Designing a minibinder for the RCK N-terminal domain of a human potassium channel

The surface this binder covers is mostly helical, with some adjoining strand and loop, and belongs to the RCK N-terminal domain of human potassium channel subfamily T member 1. All structures and binding effects described here are computed, and none is measured.

Target sequence: NKLIIVSAETAGNGLYNFIVPLRAYYRSRKELNPIVLLLDNKPDHHFLEAICCFPMVYYMEGSVDNLDSLLQCGIIYADNLVVVDKESTMSAEEDYMADAKTIVNVQTMFRLFPSLSITTELTHPSNMRFMQFRAKDSYSL

Starting minibinder, 66 residues: GLSDDERVRIFLKFKREGDELLALIFLASRNPTPETLERLRAAFASFPELADFFEDFIADLEARAR

Predicted starting complex, target first:
């Protein structure tokens, strides 16, 4: 089964809640896709204890805006990349800047790995929706 | 698929263009003048998909520039 990469700045409840349904029910480990968490910041001990019970879930420290991190996490072998944005702040400007950085990084990764399906979650209220890039989407035209 | 050399070239190109766009978003957000907004609009030409996502943001900056 193909690798899923999930990128986040910090490991938190949102990331945990994303993983739970992917591991909530399975008949055998052969049904599971390996998951690599690419985290800018080292996860705390409680998060690691929470995910250690999930089979085939791994993590590494790194960033999607670093080419070495992308290659080391195995993105060449992945079908899917999910980019989790940071949580909303009290500042609309900071939320816009975070969304802009996420979108630029996602578009760069799509152009770099055009066969990769990329899903991202955006933070600003006017942007709160999932954005998806697929190999055959018109964005590549 | 892309070769490793092509991946490096693509990464460097869009990393540079993206960093410039992000810098202009920051500059315009702190100093919204007609000049900074014109530079920002020009930078979105390289990332046309972003204009729709930032429509309200741009409109707010234009109002503040008056």
């Amino acid at each position: 089964n193909k690798l899923i990469i999930v990128s986040a700045e910090t490991a938190g409840n949102g990331l945990y809640n994303f993983i739970v349904p992917l591991r909530a029910y399975y008949r055998s480990r052969k049904e599971l896709n390996p998951i690599v968490l690419l985290l800018d910041n080292k996860p705390d001990h409680h998060f690691l204890e929470a995910i250690c019970c999930f089979p085939m879930v791994y993590y590494m420290e790194g960033s999607v805006d670093n080419l070495d991190s992308l290659l080391q996490c195995g993105i060449i072998y992945a079908d899917n990349l999910v980019v989790v944005d940071k949580e909303s702040t009290m500042s609309a400007e900071e939320d816009y800047m975070a969304d802009a950085k996420t979108i630029v990084n996602v578009q760069t990764m799509f152009r770099l790995f055009p066969s990769l399906s990329i899903t991202t979650e955006l933070t600003h209220p006017s942007n709160m929706r999932f954005m998806q890039f697929r190999a055959k989407d018109s964005y590549s035209l | 698929g892309l070769s490793d050399d092509e991946r490096v070239r693509i990464f460097l190109k869009f990393k540079r263009e993206g960093d410039e766009l992000l810098a202009l978003i920051f500059l315009a957000s702190r100093n919204p003048t007609p000049e900074t907004l014109e530079r920002l609009r020009a930078a979105f030409a390289s990332f046309p998909e972003l204009a729709d996502f930032f429509e309200d943001f741009i409109a707010d900056l234009e109002a503040r520039a008056r």

Each trial mutates the parent sequence, meaning the best design so far, and is judged against it. Mutations are always in the binder, and target residues are identified as such. The starting design has no reliably predicted position on the target.

1. What are R7Y and D56E likely to do to binding? They are predicted to enhance it. The binder now takes up a defined position, with Y7, in helix 1, resting against target L112 and F113. E56, in helix 3, makes no lasting contact. An aromatic ring plausibly suits this hydrophobic patch better than a charged arginine, although the two mutations are not tested separately. Both are carried forward.

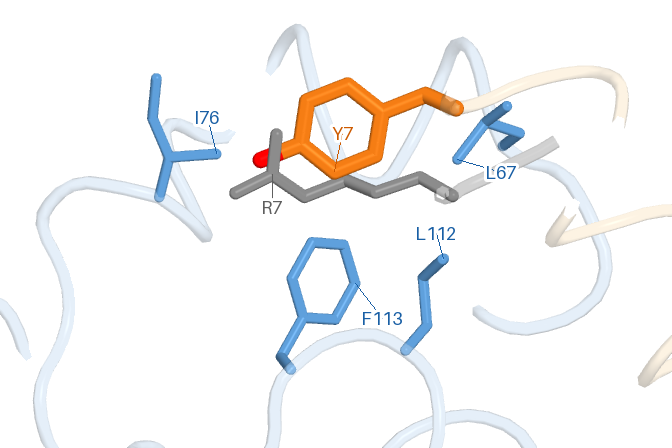
R7Y is shown near target L67, I76, L112 and F113, with the old side chain gray, the new one orange and target residues blue. Throughout, dashed lines are the polar contacts of just the one model drawn; the text follows the consensus of the predictions, so the two can differ.

2. True or false: the Y7K, L50I variant and the parent sequence are predicted to bind about equally? True, and the parent sequence stays. K7 only grazes target L67 and L112, giving up the tyrosine's packing. In the loop before helix 3, I50 keeps the leucine's contacts with target I103 and Q107 and trades target F133 for V104. Elsewhere, binder R30 gains a salt bridge to target E93, and binder S46 a backbone hydrogen bond to target R111. Gains and losses may cancel.

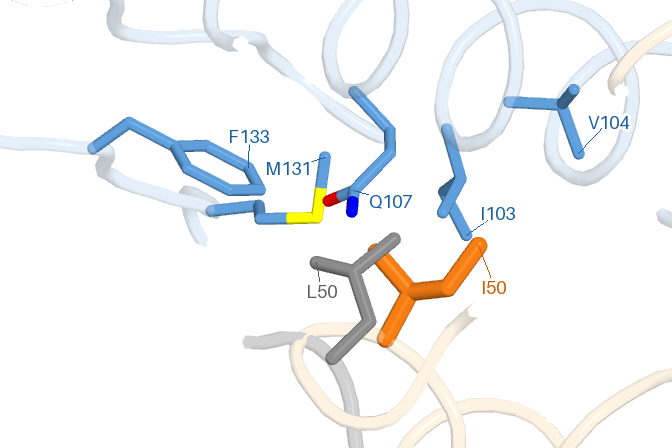
L50I is shown with target I103, V104, Q107, M131 and F133.

3. Is the interaction with the target likely to be reinforced by I10L? No, it is predicted to be badly undermined. I10, in helix 1, lies against target L112, and with leucine there the binder has no dependable placement. The two side chains match in size and are both hydrophobic, so the position of the branch may be what matters.

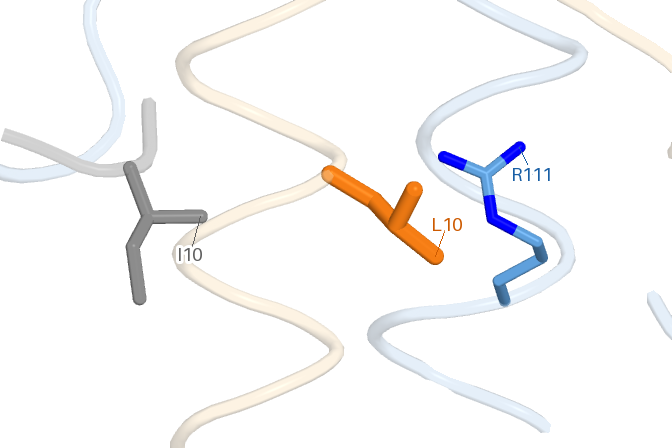
I10L is shown with target R111, the parent overlaid on the variant's pose.

4. Is the Y7I, F11K, L22D, F26Y variant a weaker or stronger partner for the target? Much weaker, by prediction, with no settled binding position. In the parent, all four helix 1 residues touch the target: Y7 meets its L112 and F113, F11 its L67 and L112, L22 its K101 and V104, and F26 its M97. Putting charges at 11 and 22 into largely nonpolar contacts is a plausible cost, but no single mutation can be blamed.

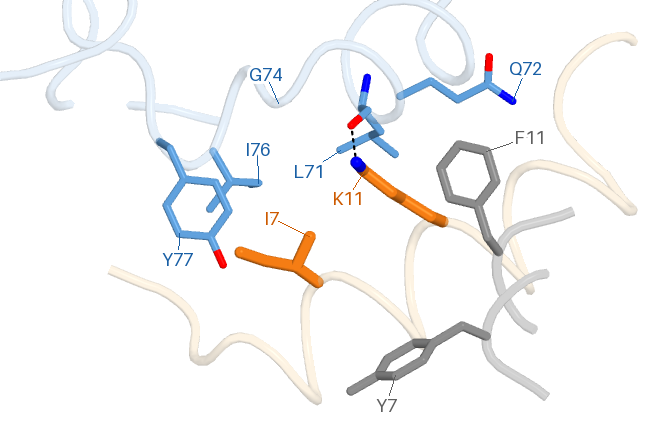
F11K and Y7I are shown with target L71, Q72, I76 and Y77, the parent overlaid on the variant's pose.

5. What is F14L likely to do to binding? It is expected to diminish it. The ring of F14, in helix 1, sits against target R111 and L112, whereas the leucine variant cannot be placed with confidence. In this parent sequence, the smaller side chain may leave too little contact to hold the binder in position.

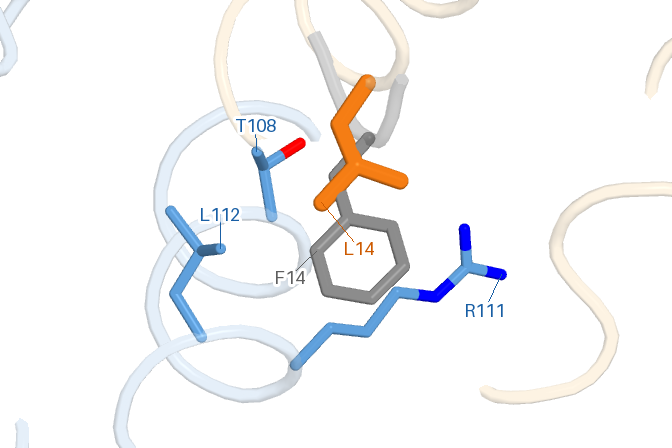
F14L is shown with target T108, R111 and L112.

6. True or false: the I25W variant and the parent sequence are expected to bind about equally? False; predicted binding is far worse. I25, in helix 1, nestles against target M97 and A100, and the tryptophan variant has no clear docking position. The bulky indole probably needs more room than these closely apposed helices allow.

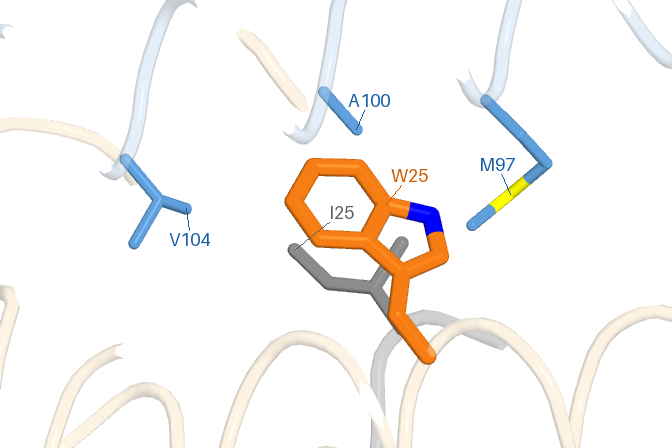
I25W is shown with target M97, A100 and V104.

7. Are Y7K and D19H likely to reinforce the interaction? No, they are predicted to undermine it, and the binder's placement becomes uncertain. D19, in helix 1, has no regular partner on the target, so suspicion falls on losing the contact of Y7 with target L112 and F113. Y7K does pass without a net loss alongside L50I in trial 2, however, so the accompanying mutation seems to matter.

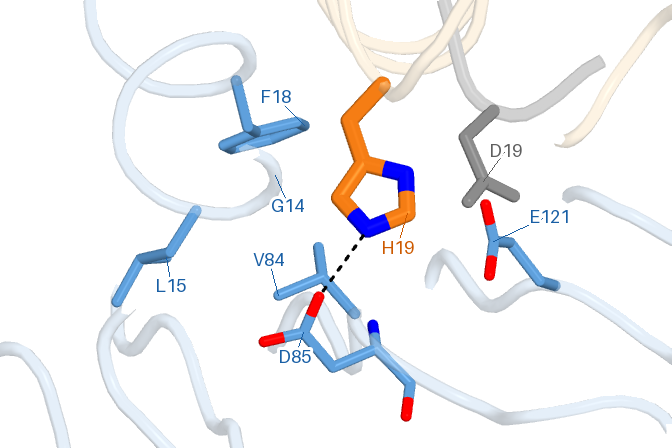
D19H is shown with target L15, F18, V84, D85 and E121, the parent overlaid on the variant's pose.

8. Do G18K and D60A make a weaker or stronger partner? Weaker, the prediction suggests, with no well-defined complex. G18, in helix 1, just brushes target V104 and T108, where a long lysine may not fit. D60, in helix 3, touches and hydrogen-bonds to target Y96, and an alanine side chain cannot form such a bond. Either mutation could be responsible.

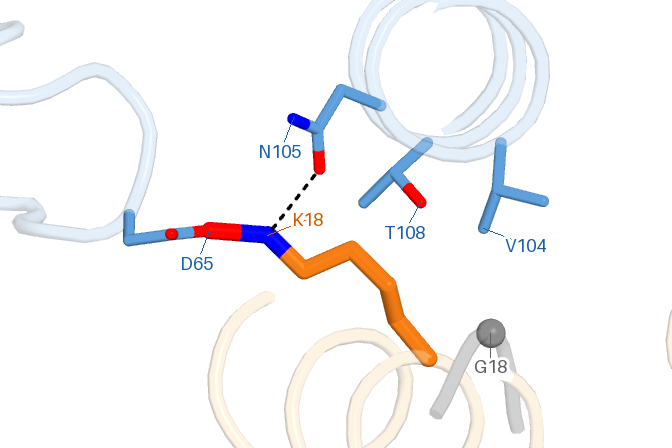
G18K is shown with target D65, V104, N105 and T108.

9. How are G18Y and E49W likely to affect binding? They are predicted to diminish it sharply, leaving the binder without a reliable position. Tyrosine adds bulk where G18 lies close to target V104 and T108, while tryptophan replaces the loop glutamate that hydrogen-bonds to target Q107. Crowding and the loss of that polar partner may both contribute.

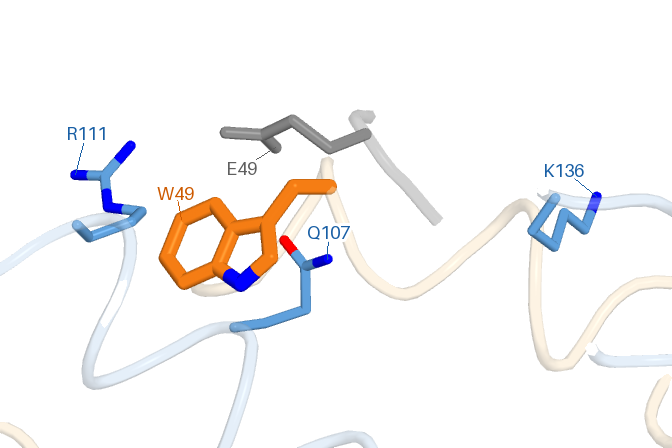
E49W is shown with target Q107, R111 and K136.

10. True or false: the F11V, F14W, L22Y, E56K variant roughly matches the parent sequence in predicted binding? False; it is computed to be far worse, and its placement is unresolved. Valine shortens the reach of F11 toward target L67 and L112. Larger side chains replace F14, beside target R111 and L112, and L22, beside target K101 and V104. Since E56 has no stable contact, a spoiled fit along helix 1 is the likelier explanation.

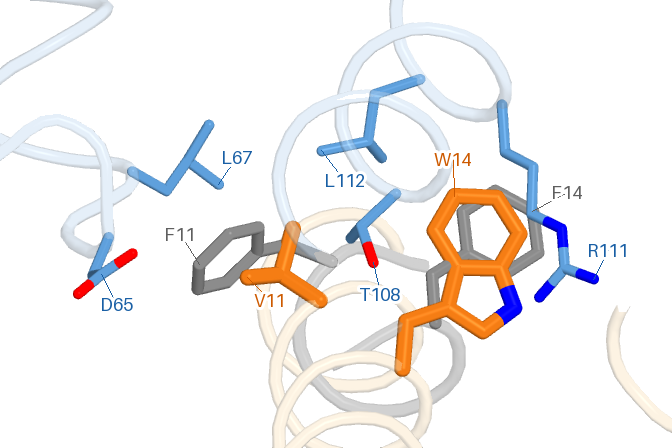
F14W and F11V are shown with target D65, L67, T108, R111 and L112.

11. Is the interaction likely to be reinforced by Y7M, L21Y, L22Q and L50W? No, it is expected to be greatly undermined, and no convincing arrangement emerges. Each replaced residue contributes packing in the parent: Y7 against target L112 and F113, L21 and L22 around target V104, and L50 against target I103, Q107 and F133. With shape or polarity altered across so much of the interface, the causes cannot be separated.

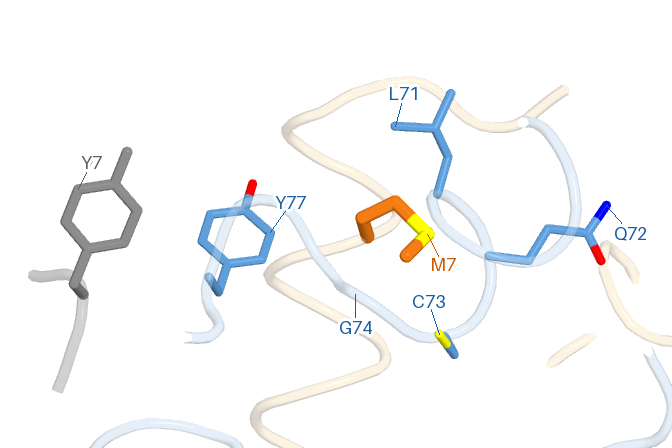
Y7M is shown with target L71, Q72, C73 and Y77, the parent overlaid on the variant's pose.

12. Is the Y7R, F14L, T36V, A63E variant a weaker or stronger partner? Weaker, as modelled, and its position is in doubt. Neither T36 in helix 2 nor A63 in helix 3 consistently touches the target. The loss more probably comes from removing the rings of Y7 and F14 from around target L112, in keeping with trials 1 and 5.

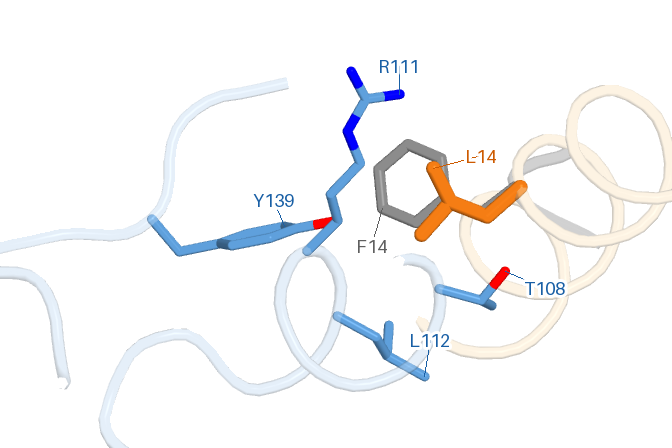
F14L is shown with target T108, R111, L112 and Y139.

13. What are I25L and F57M likely to do to binding? They are predicted to diminish it greatly. In the parent, I25 contacts target M97 and A100, and F57, in helix 3, leans on target Y96. The variant has no trustworthy placement. Both replacements are hydrophobic, which suggests that shape matters at one or both sites.

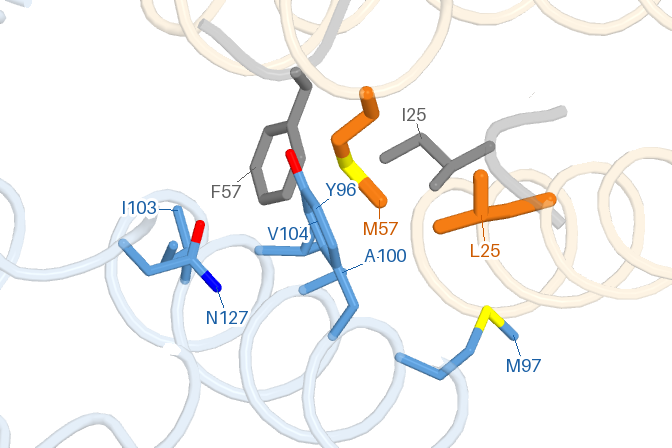
F57M and I25L are shown with target Y96, M97, A100 and I103.

14. True or false: L50S leaves predicted binding about the same? False; the variant is predicted to bind better, and it becomes the parent sequence. L50 lies against target I103, Q107 and F133, whereas S50 hydrogen-bonds to target Q107 and still touches F133. Nearby, binder F47 gains contact with target R111 and binder E49 forms a salt bridge with target K136, though binder F26 leaves target M97. The small hydroxyl side chain may both satisfy the glutamine's amide and let the loop settle differently.

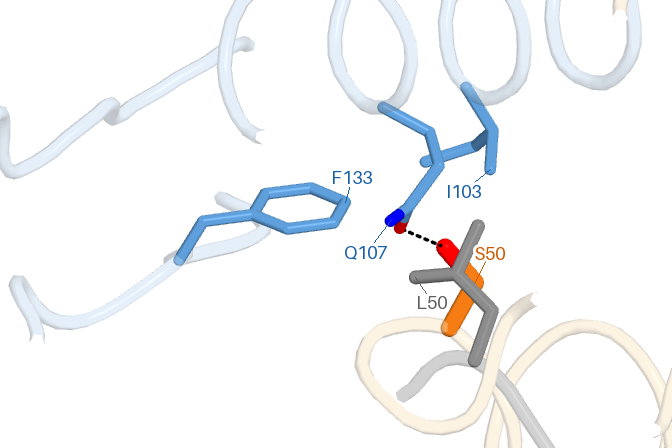
L50S is shown with target I103, Q107 and F133.

15. Is Y7W likely to reinforce the interaction? No, it is predicted to undermine it severely. Y7 now sits among target L71, I76, L112 and F113, and with tryptophan the binder loses its defined position. Being aromatic is apparently not enough, and the double ring may be too large for this hydrophobic patch.

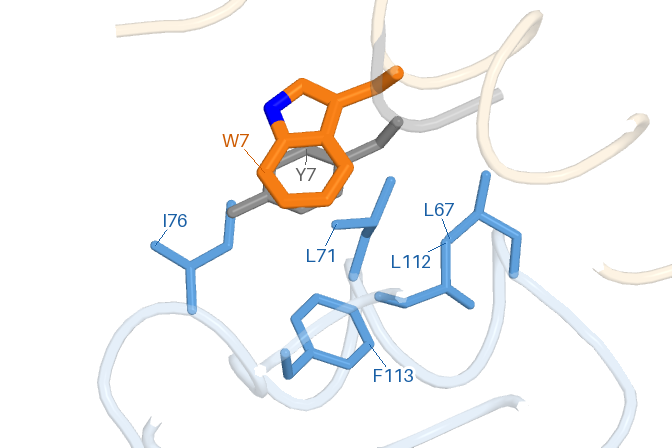
Y7W is shown with target L67, L71, I76, L112 and F113.

16. Do G18K and D19H give a weaker or stronger partner? Far weaker, according to the prediction, with no secure placement. G18 skims target V104 and T108, while D19 has no persistent contact. Every variant with a large residue at 18 fares worse, which suggests that glycine permits a close approach, although none of them changes that position alone.

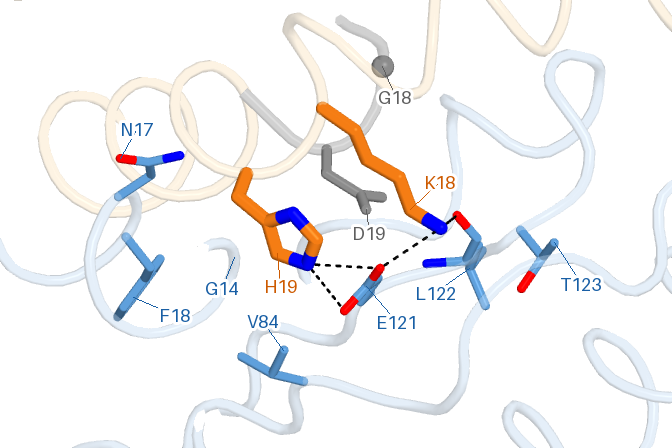
G18K and D19H are shown with target N17, F18, V84, E121 and L122, the parent overlaid on the variant's pose.

17. What are F14L, S29H, S50I and F57Q likely to do to binding? They are predicted to enhance it greatly, and all four are carried forward. I50 gives up the serine's hydrogen bond but spreads over target I103, V104, Q107, M131 and F133, a mostly nonpolar surface suited to isoleucine. In helix 1, H29 rests against target E93 and M97, where serine hardly reaches M97. L14 retains contact with target R111 and L112, and Q57 with target Y96. Binder F26 also regains target M97, and binder S46 adds a backbone hydrogen bond to target R111. That arginine loses both a repulsive neighbour, binder K13, and a salt bridge, to binder E17. Broader packing may explain the gain, but no mutation can take sole credit. F14L, unfavorable alone in trial 5, is at least tolerated here.

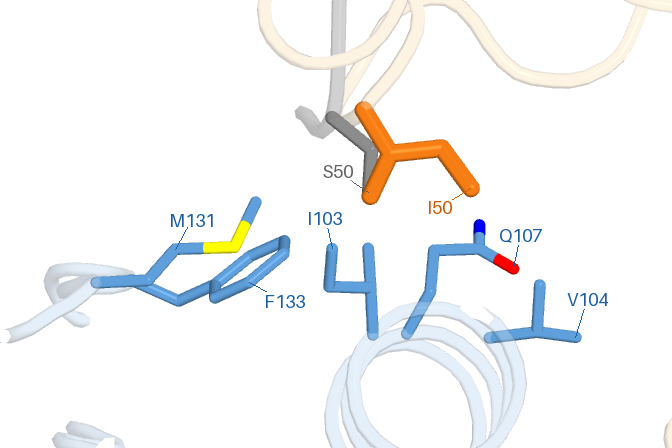
S50I is shown with target I103, V104, Q107, M131 and F133.

18. True or false: the E49V, F53N variant and the parent sequence are predicted to bind about equally? True, so neither mutation is kept. V49 still touches target F133 but lacks the glutamate's hydrogen bond to target Q107 and salt bridge to target R111. In helix 3, N53 keeps target M131 but loses the phenylalanine's contacts with target I103 and L122. New contacts may compensate: binder D4 meets target L71, binder E17 pairs with target R111, and binder Q57 hydrogen-bonds to target S126.

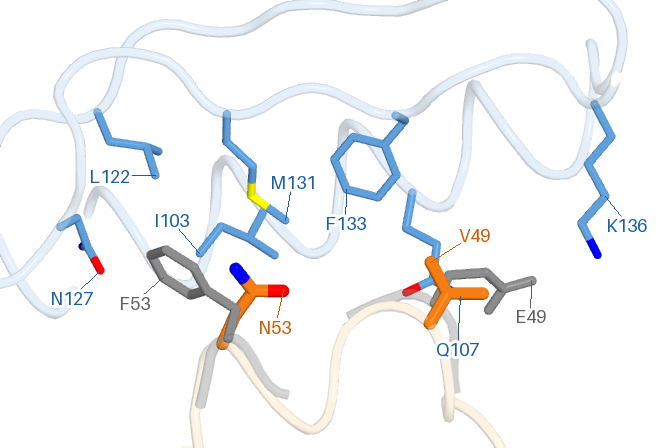
F53N and E49V are shown with target I103, Q107, L122, M131 and F133.

The best design overall comes from trial 17 and differs from the start by R7Y, F14L, S29H, L50I, D56E and F57Q. It is predicted to bind far better than the starting design, with moderate confidence in the modelled interface.

Final sequence: GLSDDEYVRIFLKLKREGDELLALIFLAHRNPTPETLERLRAAFASFPEIADFFEEQIADLEARAR

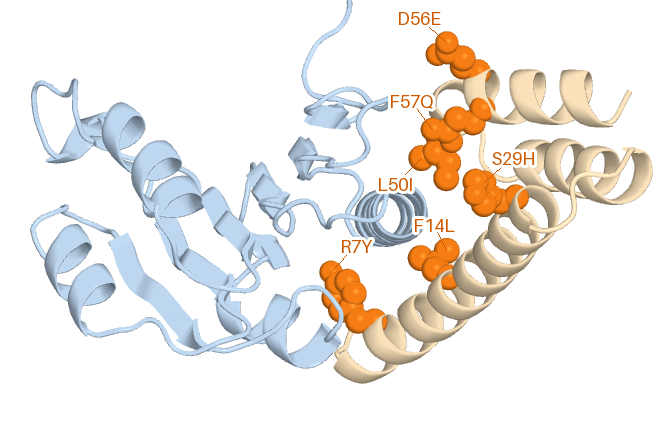
The whole final complex is shown with the target pale blue, the binder pale orange and side chains that differ from the start as orange spheres.

What does this target want from a binder? The predictions favor a closely fitted, mostly hydrophobic face on helix 1. Around target L67, I76, L112 and F113, that means tyrosine at binder position 7, isoleucine at 10 and phenylalanine at 11, with phenylalanine or, depending on context, leucine at 14. Along the target helix running from E93 to T108, the favored design has binder G18, L22, I25, F26 and H29.

The loop and helix 3 carry the rest. At binder position 50, a hydrogen-bonding serine improves on leucine, and the best combination has isoleucine lying between target I103 and F133. Binder F53 and F54 cover target I103, binder Q57 meets target Y96, and binder E49 offers polar contacts to target Q107 and R111, although E49 and F53 can be replaced together at little predicted cost.

The predictions most directly disfavor tryptophan at binder positions 7 and 25 and leucine at 10. Combined mutations also argue against large residues at 18 and charges at 7, 11 or 22. On this surface, the predictions favor matching side-chain shape as well as hydrophobicity.